# A nanobody against an archaeal DsrE family protein

The starting design is a nanobody that sits against helices and adjoining loops of its target, a DsrE family protein from Archaea.

Target: MCGKLLVVILSGDDQYKVQWGLRLALNSYRHPYGEKLVDDVKVLLFGLGCSIVNPKMPYYEKFKERINALTDASVEVATCVSIVKQINLEEESKVLGIKLVHASVYTSQCVSEGYTIMTF

Starting nanobody: QVQLVESGGGLVRTGGSLRLSCAASGSISATRKVKWYRQAPGLQREWIATIPPRGRANYASSVEGRFTGSRENEETVYLYLNNLEPEDTAVYYCEVGSLTSGESYWGQGTQVTVSS

Predicted structure:
């Protein structure tokens, strides 16, 4: 096994961190030149990262494009169900194919399964 | 350009079931995320399901527990409609995003009519 990566997007107010974090996730799973670099990649939107699916956010169209690229490539993208319900973005997350999870349970499962965690 | 075709609609009684199909020219739907929408007369189009290439589908709360998306083969995405009610009467559409432009491809729609 070549390893497993969990990318956590925390800094939803920093468009560079969001975009590079999402790009890193895709490229780690599906390198542009054809080599798969890790066995699995997952993405968790947490904290302010849960809000990047808000259509009113600056750079939303770019965030949507990168999320769609991930979910179309079968990289699992998850978000914190409690946060998206509180900020009324549950449907926006679901429409994009994002999995709603309990973030503490989800991260604990990733740790137990040997995922290396990177935060952006 | 991708052309999508929905099928499987029809007239059904309350409590009945239908299976809708979404097929794309060149089998593109089998490898891409497929979304289902519906539009009742006089209402705005409503998102009802997103079915990824792999993994679990997402559903709108109005249909969760009753509708199930499925990829049973490489060419077609299905939406099973169970326990149908008159409020489910609508034209149902599938949608796939363009790989190159960000535009959406839509089918012509398939009519579902639920009689009491």
């Amino acid at each position: 096994m070549c390893g497993k990566l969990l990318v956590v997007i925390l800094s939803g107010d920093d468009q560079y961190k969001v975009q590079w974090g999402l790009r890193l996730a895709l490229n780690s799973y599906r390198h542009p030149y054809g080599e798969k670099l890790v066995d699995d990649v997952k993405v968790l939107l947490f904290g302010l990262g849960c809000s990047i699916v808000n259509p009113k956010m600056p750079y939303y169209e770019k965030f949507k494009e990168r999320i769609n690229a991930l979910t179309d490539a079968s990289v699992e993208v998850a978000t914190c169900v409690s946060i998206v319900k509180q900020i009324n973005l549950e449907e926006e997350s679901k429409v994009l194919g994002i999995k709603l999870v309990h973030a503490s349970v989800y991260t604990s499962q990733c740790v137990s399964e040997g995922y290396t965690i990177m935060t952006f | 350009q991708v052309q999508l075709v929905e099928s499987g609609g029809g007239l059904v009684r309350t409590g009945g079931s239908l299976r809708l199909s979404c097929a794309a020219s060149g089998s593109i739907s089998a490898t891409r995320k497929v979304k289902w929408y519906r539009q009742a007369p006089g209402l705005q189009r409503e998102w009802i399901a997103t079915i990824p290439p792999r993994g679990r589908a997402n559903y709108a709360s109005s249909v969760e527990g009753r509708f199930t998306g499925s990829r049973e083969n490489e060419e077609t995405v299905y939406l099973y409609l169970n326990n149908l009610e008159p409020e489910d009467t609508a034209v149902y559409y599938c949608e796939v995003g363009s790989l190159t432009s960000g535009e959406s491809y839509w089918g012509q729609g398939t009519q579902v009519t639920v009689s009491s």

Numbering is sequential along each chain, not by an antibody scheme. All structures and changes in binding here come from computation rather than measurement.

In the binder's CDR1, K33 hydrogen-bonds to target N68, T71 and D72. Binder K35, W47 and T50 gather around target V95. In CDR2, P53 rests on target D72 and R54 on target S74, while N58 hydrogen-bonds to the backbone of target K94 and I98. Framework E64 forms a salt bridge with target K94.

Each mutant is made from, and compared with, the best design so far, called the incumbent. Swaps always name binder residues.

## CDR2 and its CDR1 neighbours

How does binding shift, if at all, with T50Y?

Prediction: It hardly shifts, so the starting design stays. Threonine touches target V95 and hydrogen-bonds to its backbone. Tyrosine lies against target L96 and G97 instead, while binder K35 takes up a bond to the V95 backbone, which may offset the loss.

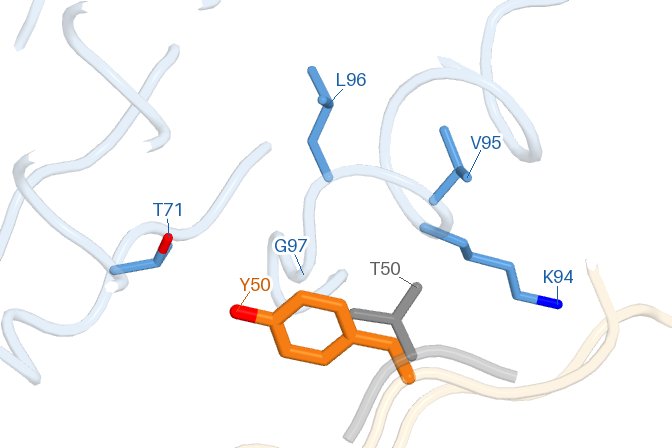
T50Y, with the old side chain in gray, the new in orange, and target T71 and K94 to G97 in blue. These views use one predicted model apiece and draw its polar contacts as dashes; some don't hold up in repeat predictions, and the text doesn't count them.

Are K35Y, R54M and Y59R together enhancing, neutral or detrimental for affinity?

Prediction: Strongly detrimental. The swaps replace side chains that rest on target V95 and S74 and graze K94. The mutant cannot be placed reliably, so its new contacts are unknown.

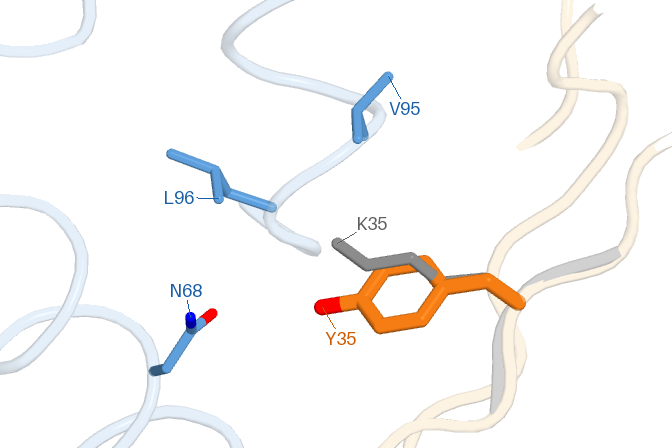
K35Y laid onto the incumbent's pose, near target N68, V95 and L96.

How do K33R, R54Y, N58I and Y59V change affinity?

Prediction: They probably lower it greatly. No dependable pose emerges. Isoleucine lacks the amide with which N58 bonds to the target backbone, one possible cause among several.

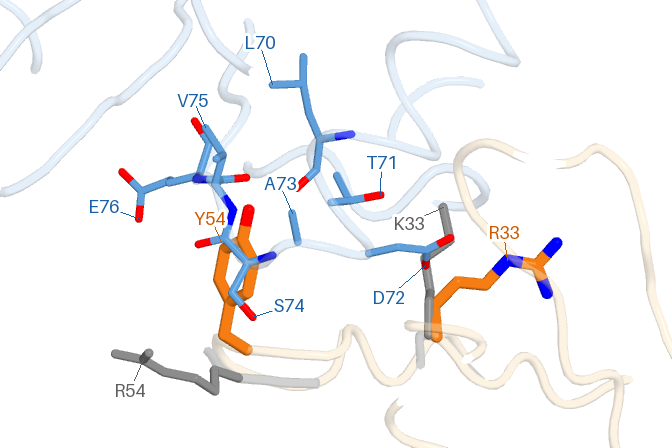
K33R and R54Y laid onto the incumbent's pose, near target T71, D72 and S74.

## The loops around target D72

Is L99N good or bad news for binding?

Prediction: Very good news, and this mutant becomes the incumbent. The CDR3 leucine has no steady target contact, and the smaller, polar asparagine only brushes target D72. These contacts do not explain so large a gain.

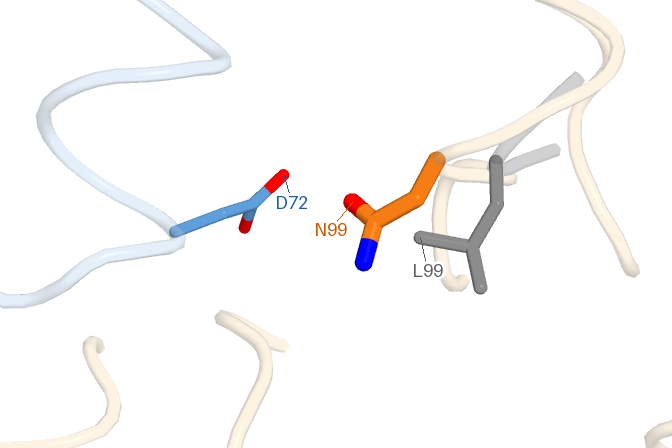
L99N beside target D72.

Which way, if any, does binding shift with T31L, K33Q and P52M?

Prediction: It shifts upward, and all three swaps carry forward. M52 reaches target T71 and G97, where proline made no lasting contact. Q33 keeps lysine's hydrogen bonds but gives up its salt bridge to target D72 and its packing on L96, while L31 stays clear of the target. Binder R32 now meets target D72, and binder R54 and R56 bond to target Y29 and the G97 backbone, respectively. Flexible methionine may fill a gap, though no swap can be credited alone.

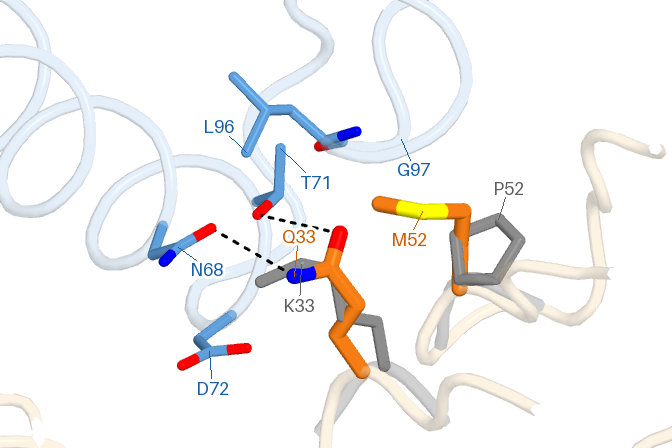
K33Q and P52M among target N68, T71, D72, L96 and G97.

Is the effect of G97H, S101E and S104D enhancing, neutral or detrimental?

Prediction: About neutral, so the incumbent stands. In CDR3, H97 only grazes target N68 and D72, and neither new acid finds a steady partner. Hydrogen bonds from binder Q33 to target D72 and binder R54 to target Y29 disappear.

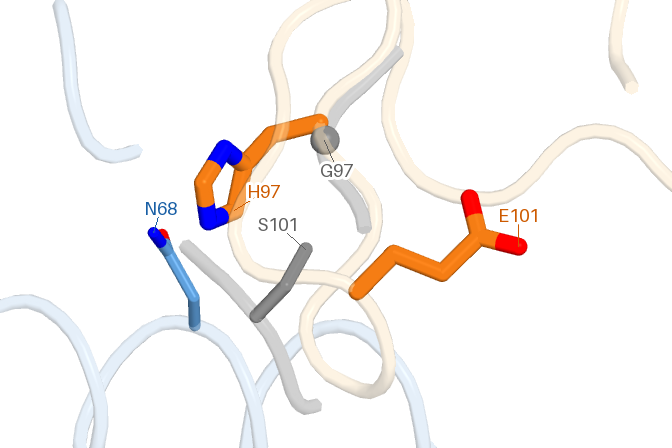
G97H and S101E, with target N68.

What do I28L, M52F, R54K and N58V do to affinity?

Prediction: They probably lower it sharply. I28 has no regular target contact, but the other swaps replace the methionine on target T71 and the hydrogen-bond partners of target Y29, K94 and I98. Without a trustworthy pose, the cause remains open.

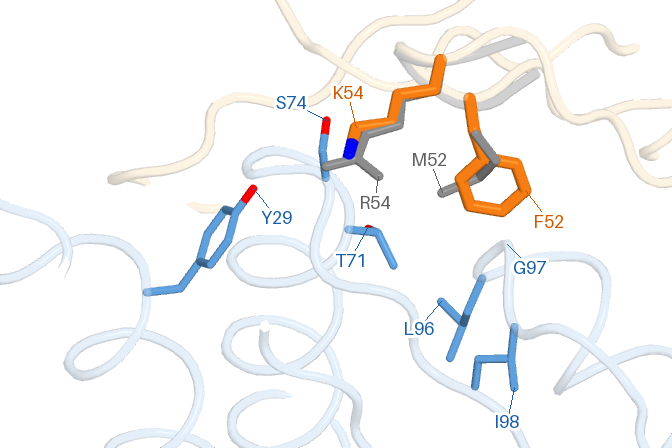
M52F and R54K laid onto the incumbent's pose, near target Y29, T71, S74 and G97.

Is T50L good or bad news for binding?

Prediction: Very bad news. Leucine cannot make threonine's hydrogen bond to the target V95 backbone and only skims target K94 to G97. Binder R54 also loses target Y29. Tyrosine gave up the same V95 bond harmlessly in the starting design, perhaps because it packed more closely and binder K35 stepped in.

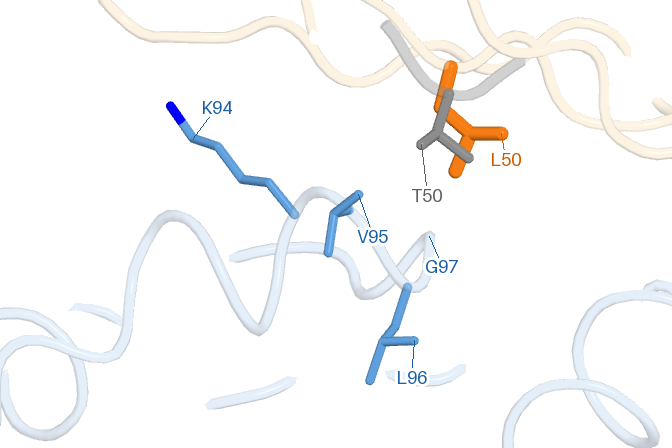
T50L beside target K94, V95, L96 and G97.

Does binding shift with A30G, R32F and R54K?

Prediction: It shifts downward. F32 still lies on target D72 but cannot form arginine's salt bridge. K54 still touches target S74 but loses the bonds to its backbone and to target Y29. Position 30 stays out of contact. Packing alone seems a poor substitute for these polar links.

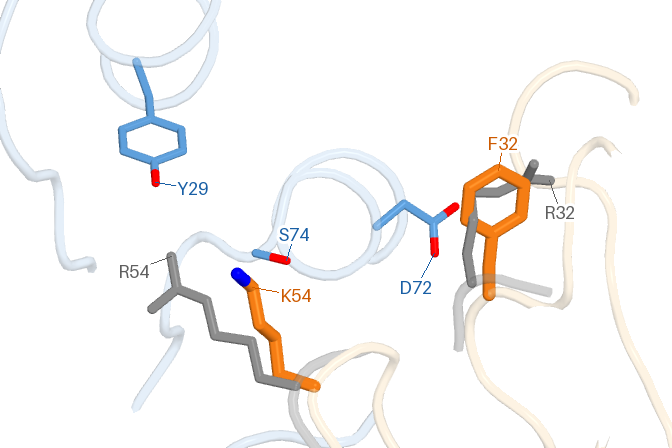
R54K and R32F with target Y29, D72 and S74.

Do Q33H, R54F and T100K count as enhancing, neutral or detrimental?

Prediction: Highly detrimental. H33 bonds to target D72 but drops glutamine's bonds to target N68 and T71. F54 rests on target S74 with no side-chain donor for Y29, and K100 finds no stable partner. The missing hydrogen bonds are a plausible cause.

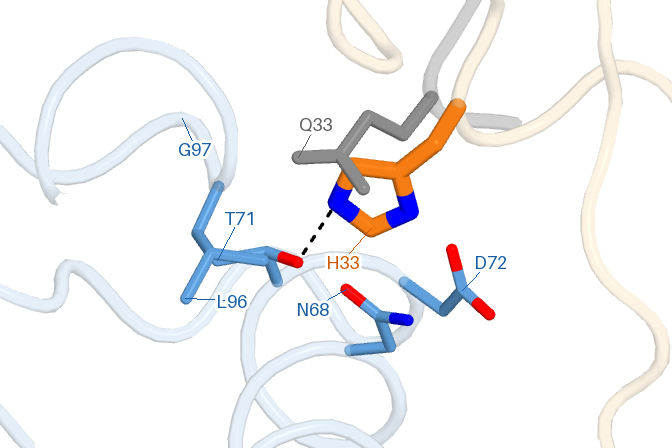
Q33H among target N68, T71, D72, L96 and G97.

How does affinity respond to A30S, G97H, N99L and S104D?

Prediction: It probably rises, and this mutant takes over as incumbent. H97 hydrogen-bonds to target E65, and L99 lies along target N68, A69 and D72, where asparagine only brushed D72. S30 and D104 make no steady contact. Histidine appeared earlier in a neutral mutant, and removing this leucine once helped greatly, so their value seems to depend on the surrounding residues.

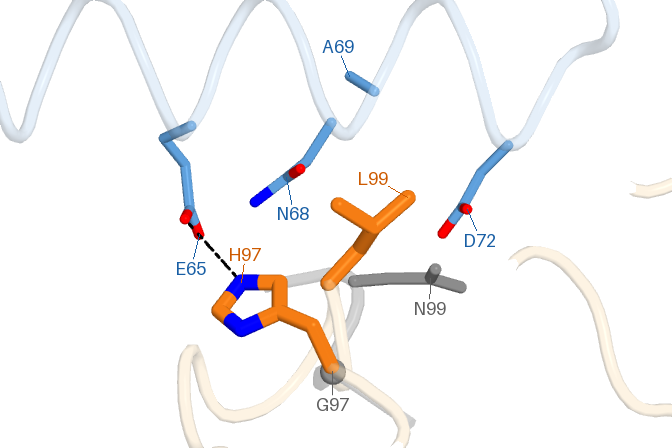
N99L and G97H with target E65, N68, A69 and D72.

## CDR2 along the target's loops and strand

Are P53S, R54L, N58D and L99A good or bad news for binding?

Prediction: Very bad news. No convincing pose is found. Aspartate cannot donate asparagine's hydrogen bonds to the backbone of target K94 and I98, leucine's side chain cannot bond to target Y29, and the other swaps remove residues resting on target D72. Any of these could contribute.

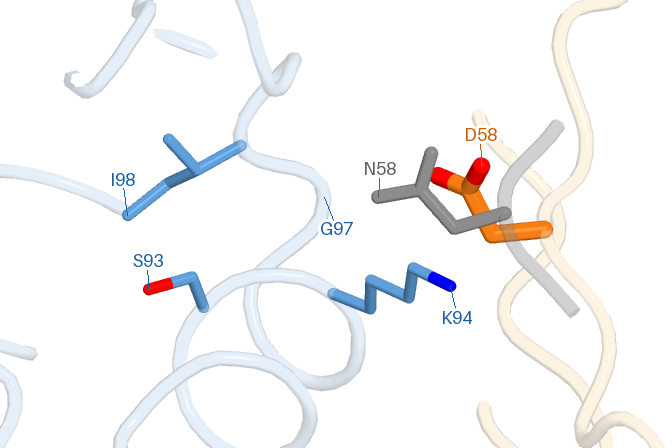
N58D near target S93, K94, G97 and I98.

How does binding shift, if at all, with M52R, R54I, Y59W and G102Y?

Prediction: It shifts far downward. A charge replaces the methionine against target T71 and G97, target Y29 loses its arginine partner, and larger rings arrive at positions near target K94 and E65. The pose is too uncertain to say which matters.

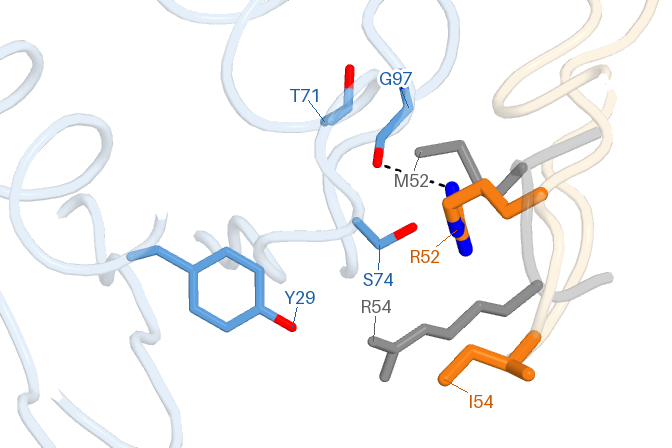
M52R and R54I with target Y29, T71, S74 and G97.

Is R56Y enhancing, neutral or detrimental?

Prediction: Detrimental. Tyrosine keeps the bond to the target G97 backbone, adds one to the target K99 backbone and lies against both residues, so local contacts do not explain the decline. The cost may lie elsewhere: binder P53 leaves target D72, and binder R32 trades hydrogen bonds for a salt bridge.

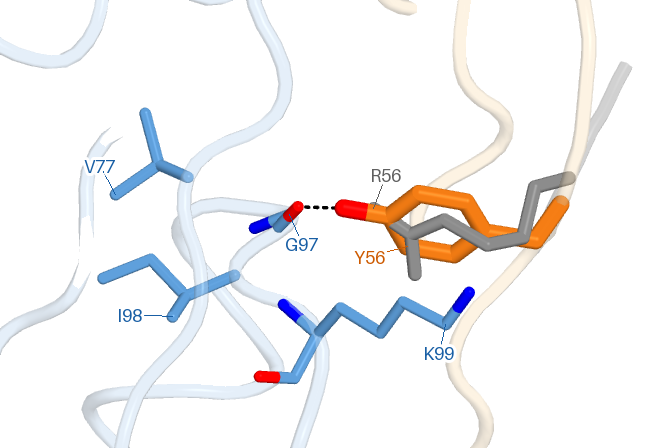
R56Y beside target V77, G97, I98 and K99.

## CDR1 and CDR2 around target T71 to S74

How does R32E change affinity?

Prediction: It probably lowers it greatly. Arginine, although close to target R30, lies on target D72 and bonds to its backbone and to target S74. Glutamate loses these contacts and puts a negative charge near D72, which likely repels it. Binder H97 also loses its bond to target E65.

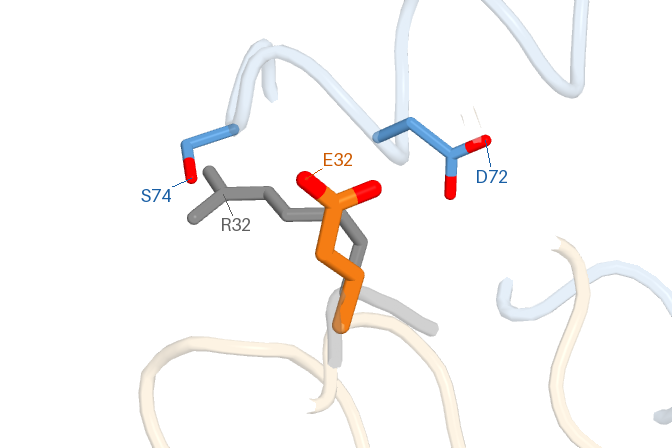
R32E beside target D72 and S74.

Are R32S, T50D, M52L and G102S good or bad news for binding?

Prediction: Very bad news. The mutant has no reliable placement. Serine at 32 is probably too short to span target D72 and S74, and aspartate at 50 would bring a charge near hydrophobic target V95, but neither effect is isolated.

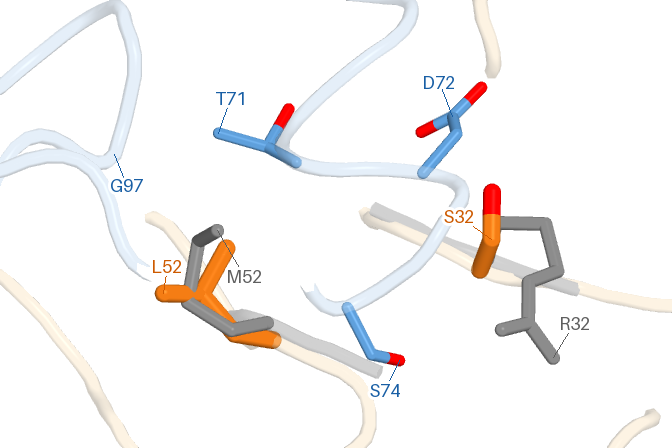
R32S and M52L laid onto the incumbent's pose, near target T71, D72, S74 and G97.

Which way, if any, does binding shift with Q33Y?

Prediction: It shifts steeply downward. Tyrosine keeps the bond to the target L96 backbone and adds packing and a bond to target N68. However, the hydrogen bond to target T71 goes, and binder M52 loses contact with T71. The ring may crowd a site that suits a slimmer side chain.

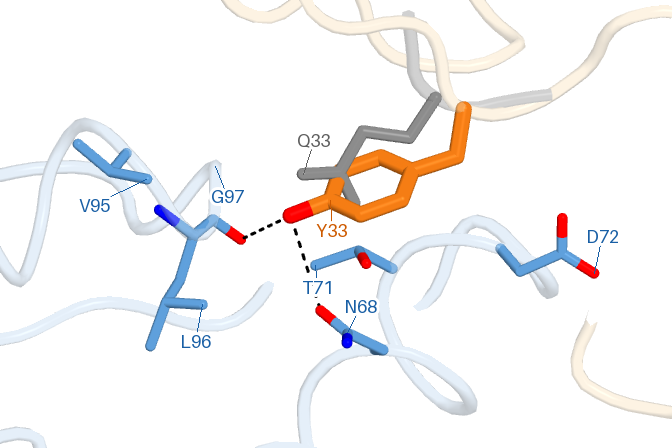
Q33Y among target N68, T71, D72 and L96.

Are R32K, T50A, M52L and P53W enhancing, neutral or detrimental?

Prediction: Strongly detrimental. K32 touches target D72 without arginine's hydrogen bonds, and A50 loses the bond to the target V95 backbone, though binder K35 gains one. L52 meets target G97 but misses T71, and W53 leaves target D72 to graze S74. These losses probably add up.

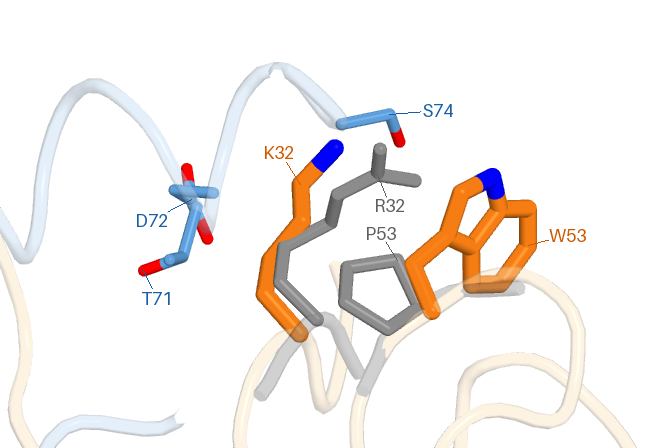
R32K and P53W with target T71, D72 and S74.

## What this target wants

The best design carries A30S, T31L, K33Q, P52M, G97H and S104D, with leucine restored at 99. It is predicted to bind far better than the start, and its modelled interface is confident.

Final nanobody: QVQLVESGGGLVRTGGSLRLSCAASGSISSLRQVKWYRQAPGLQREWIATIMPRGRANYASSVEGRFTGSRENEETVYLYLNNLEPEDTAVYYCEVHSLTSGEDYWGQGTQVTVSS

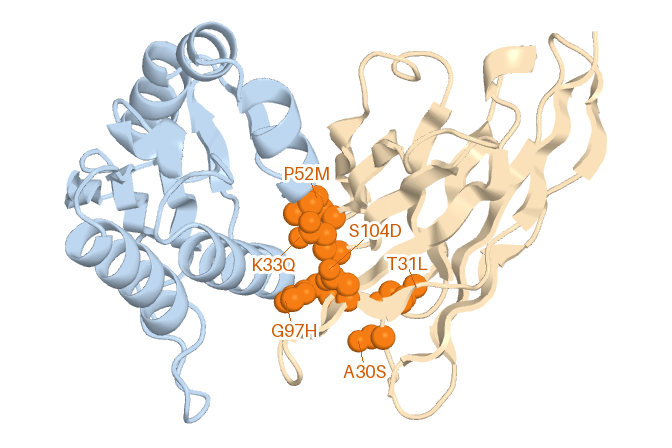
The whole final complex, with the target in pale blue, the binder in pale orange and side chains that differ from the start as orange spheres.

The predictions favor hydrogen-bond donors that reach the target's exposed backbone. In CDR1, that means arginine at 32 for target D72 and S74, and slim glutamine at 33 for target T71 and L96. In CDR2, it means threonine at 50 for target V95 and arginine at 56 for target G97, although tyrosine at 50 is tolerated in the starting design. Binder R54 and N58 also look worth keeping: every mutant replacing them fares worse, though always alongside other swaps.

Around these bonds, the favored design packs methionine at 52 against target T71 and G97, and proline at 53 and leucine at 99 against target D72, while histidine at 97 bonds to target E65. Support for these comes from combined swaps. Binder K35, W47 and E64 keep their contacts around target K94 and V95.

The predictions argue against an acid at binder position 32, leucine at 50, and tyrosine at 33 or 56. A larger side chain can add contacts of its own and still lower predicted affinity, so judge each swap by what its neighbours keep as well.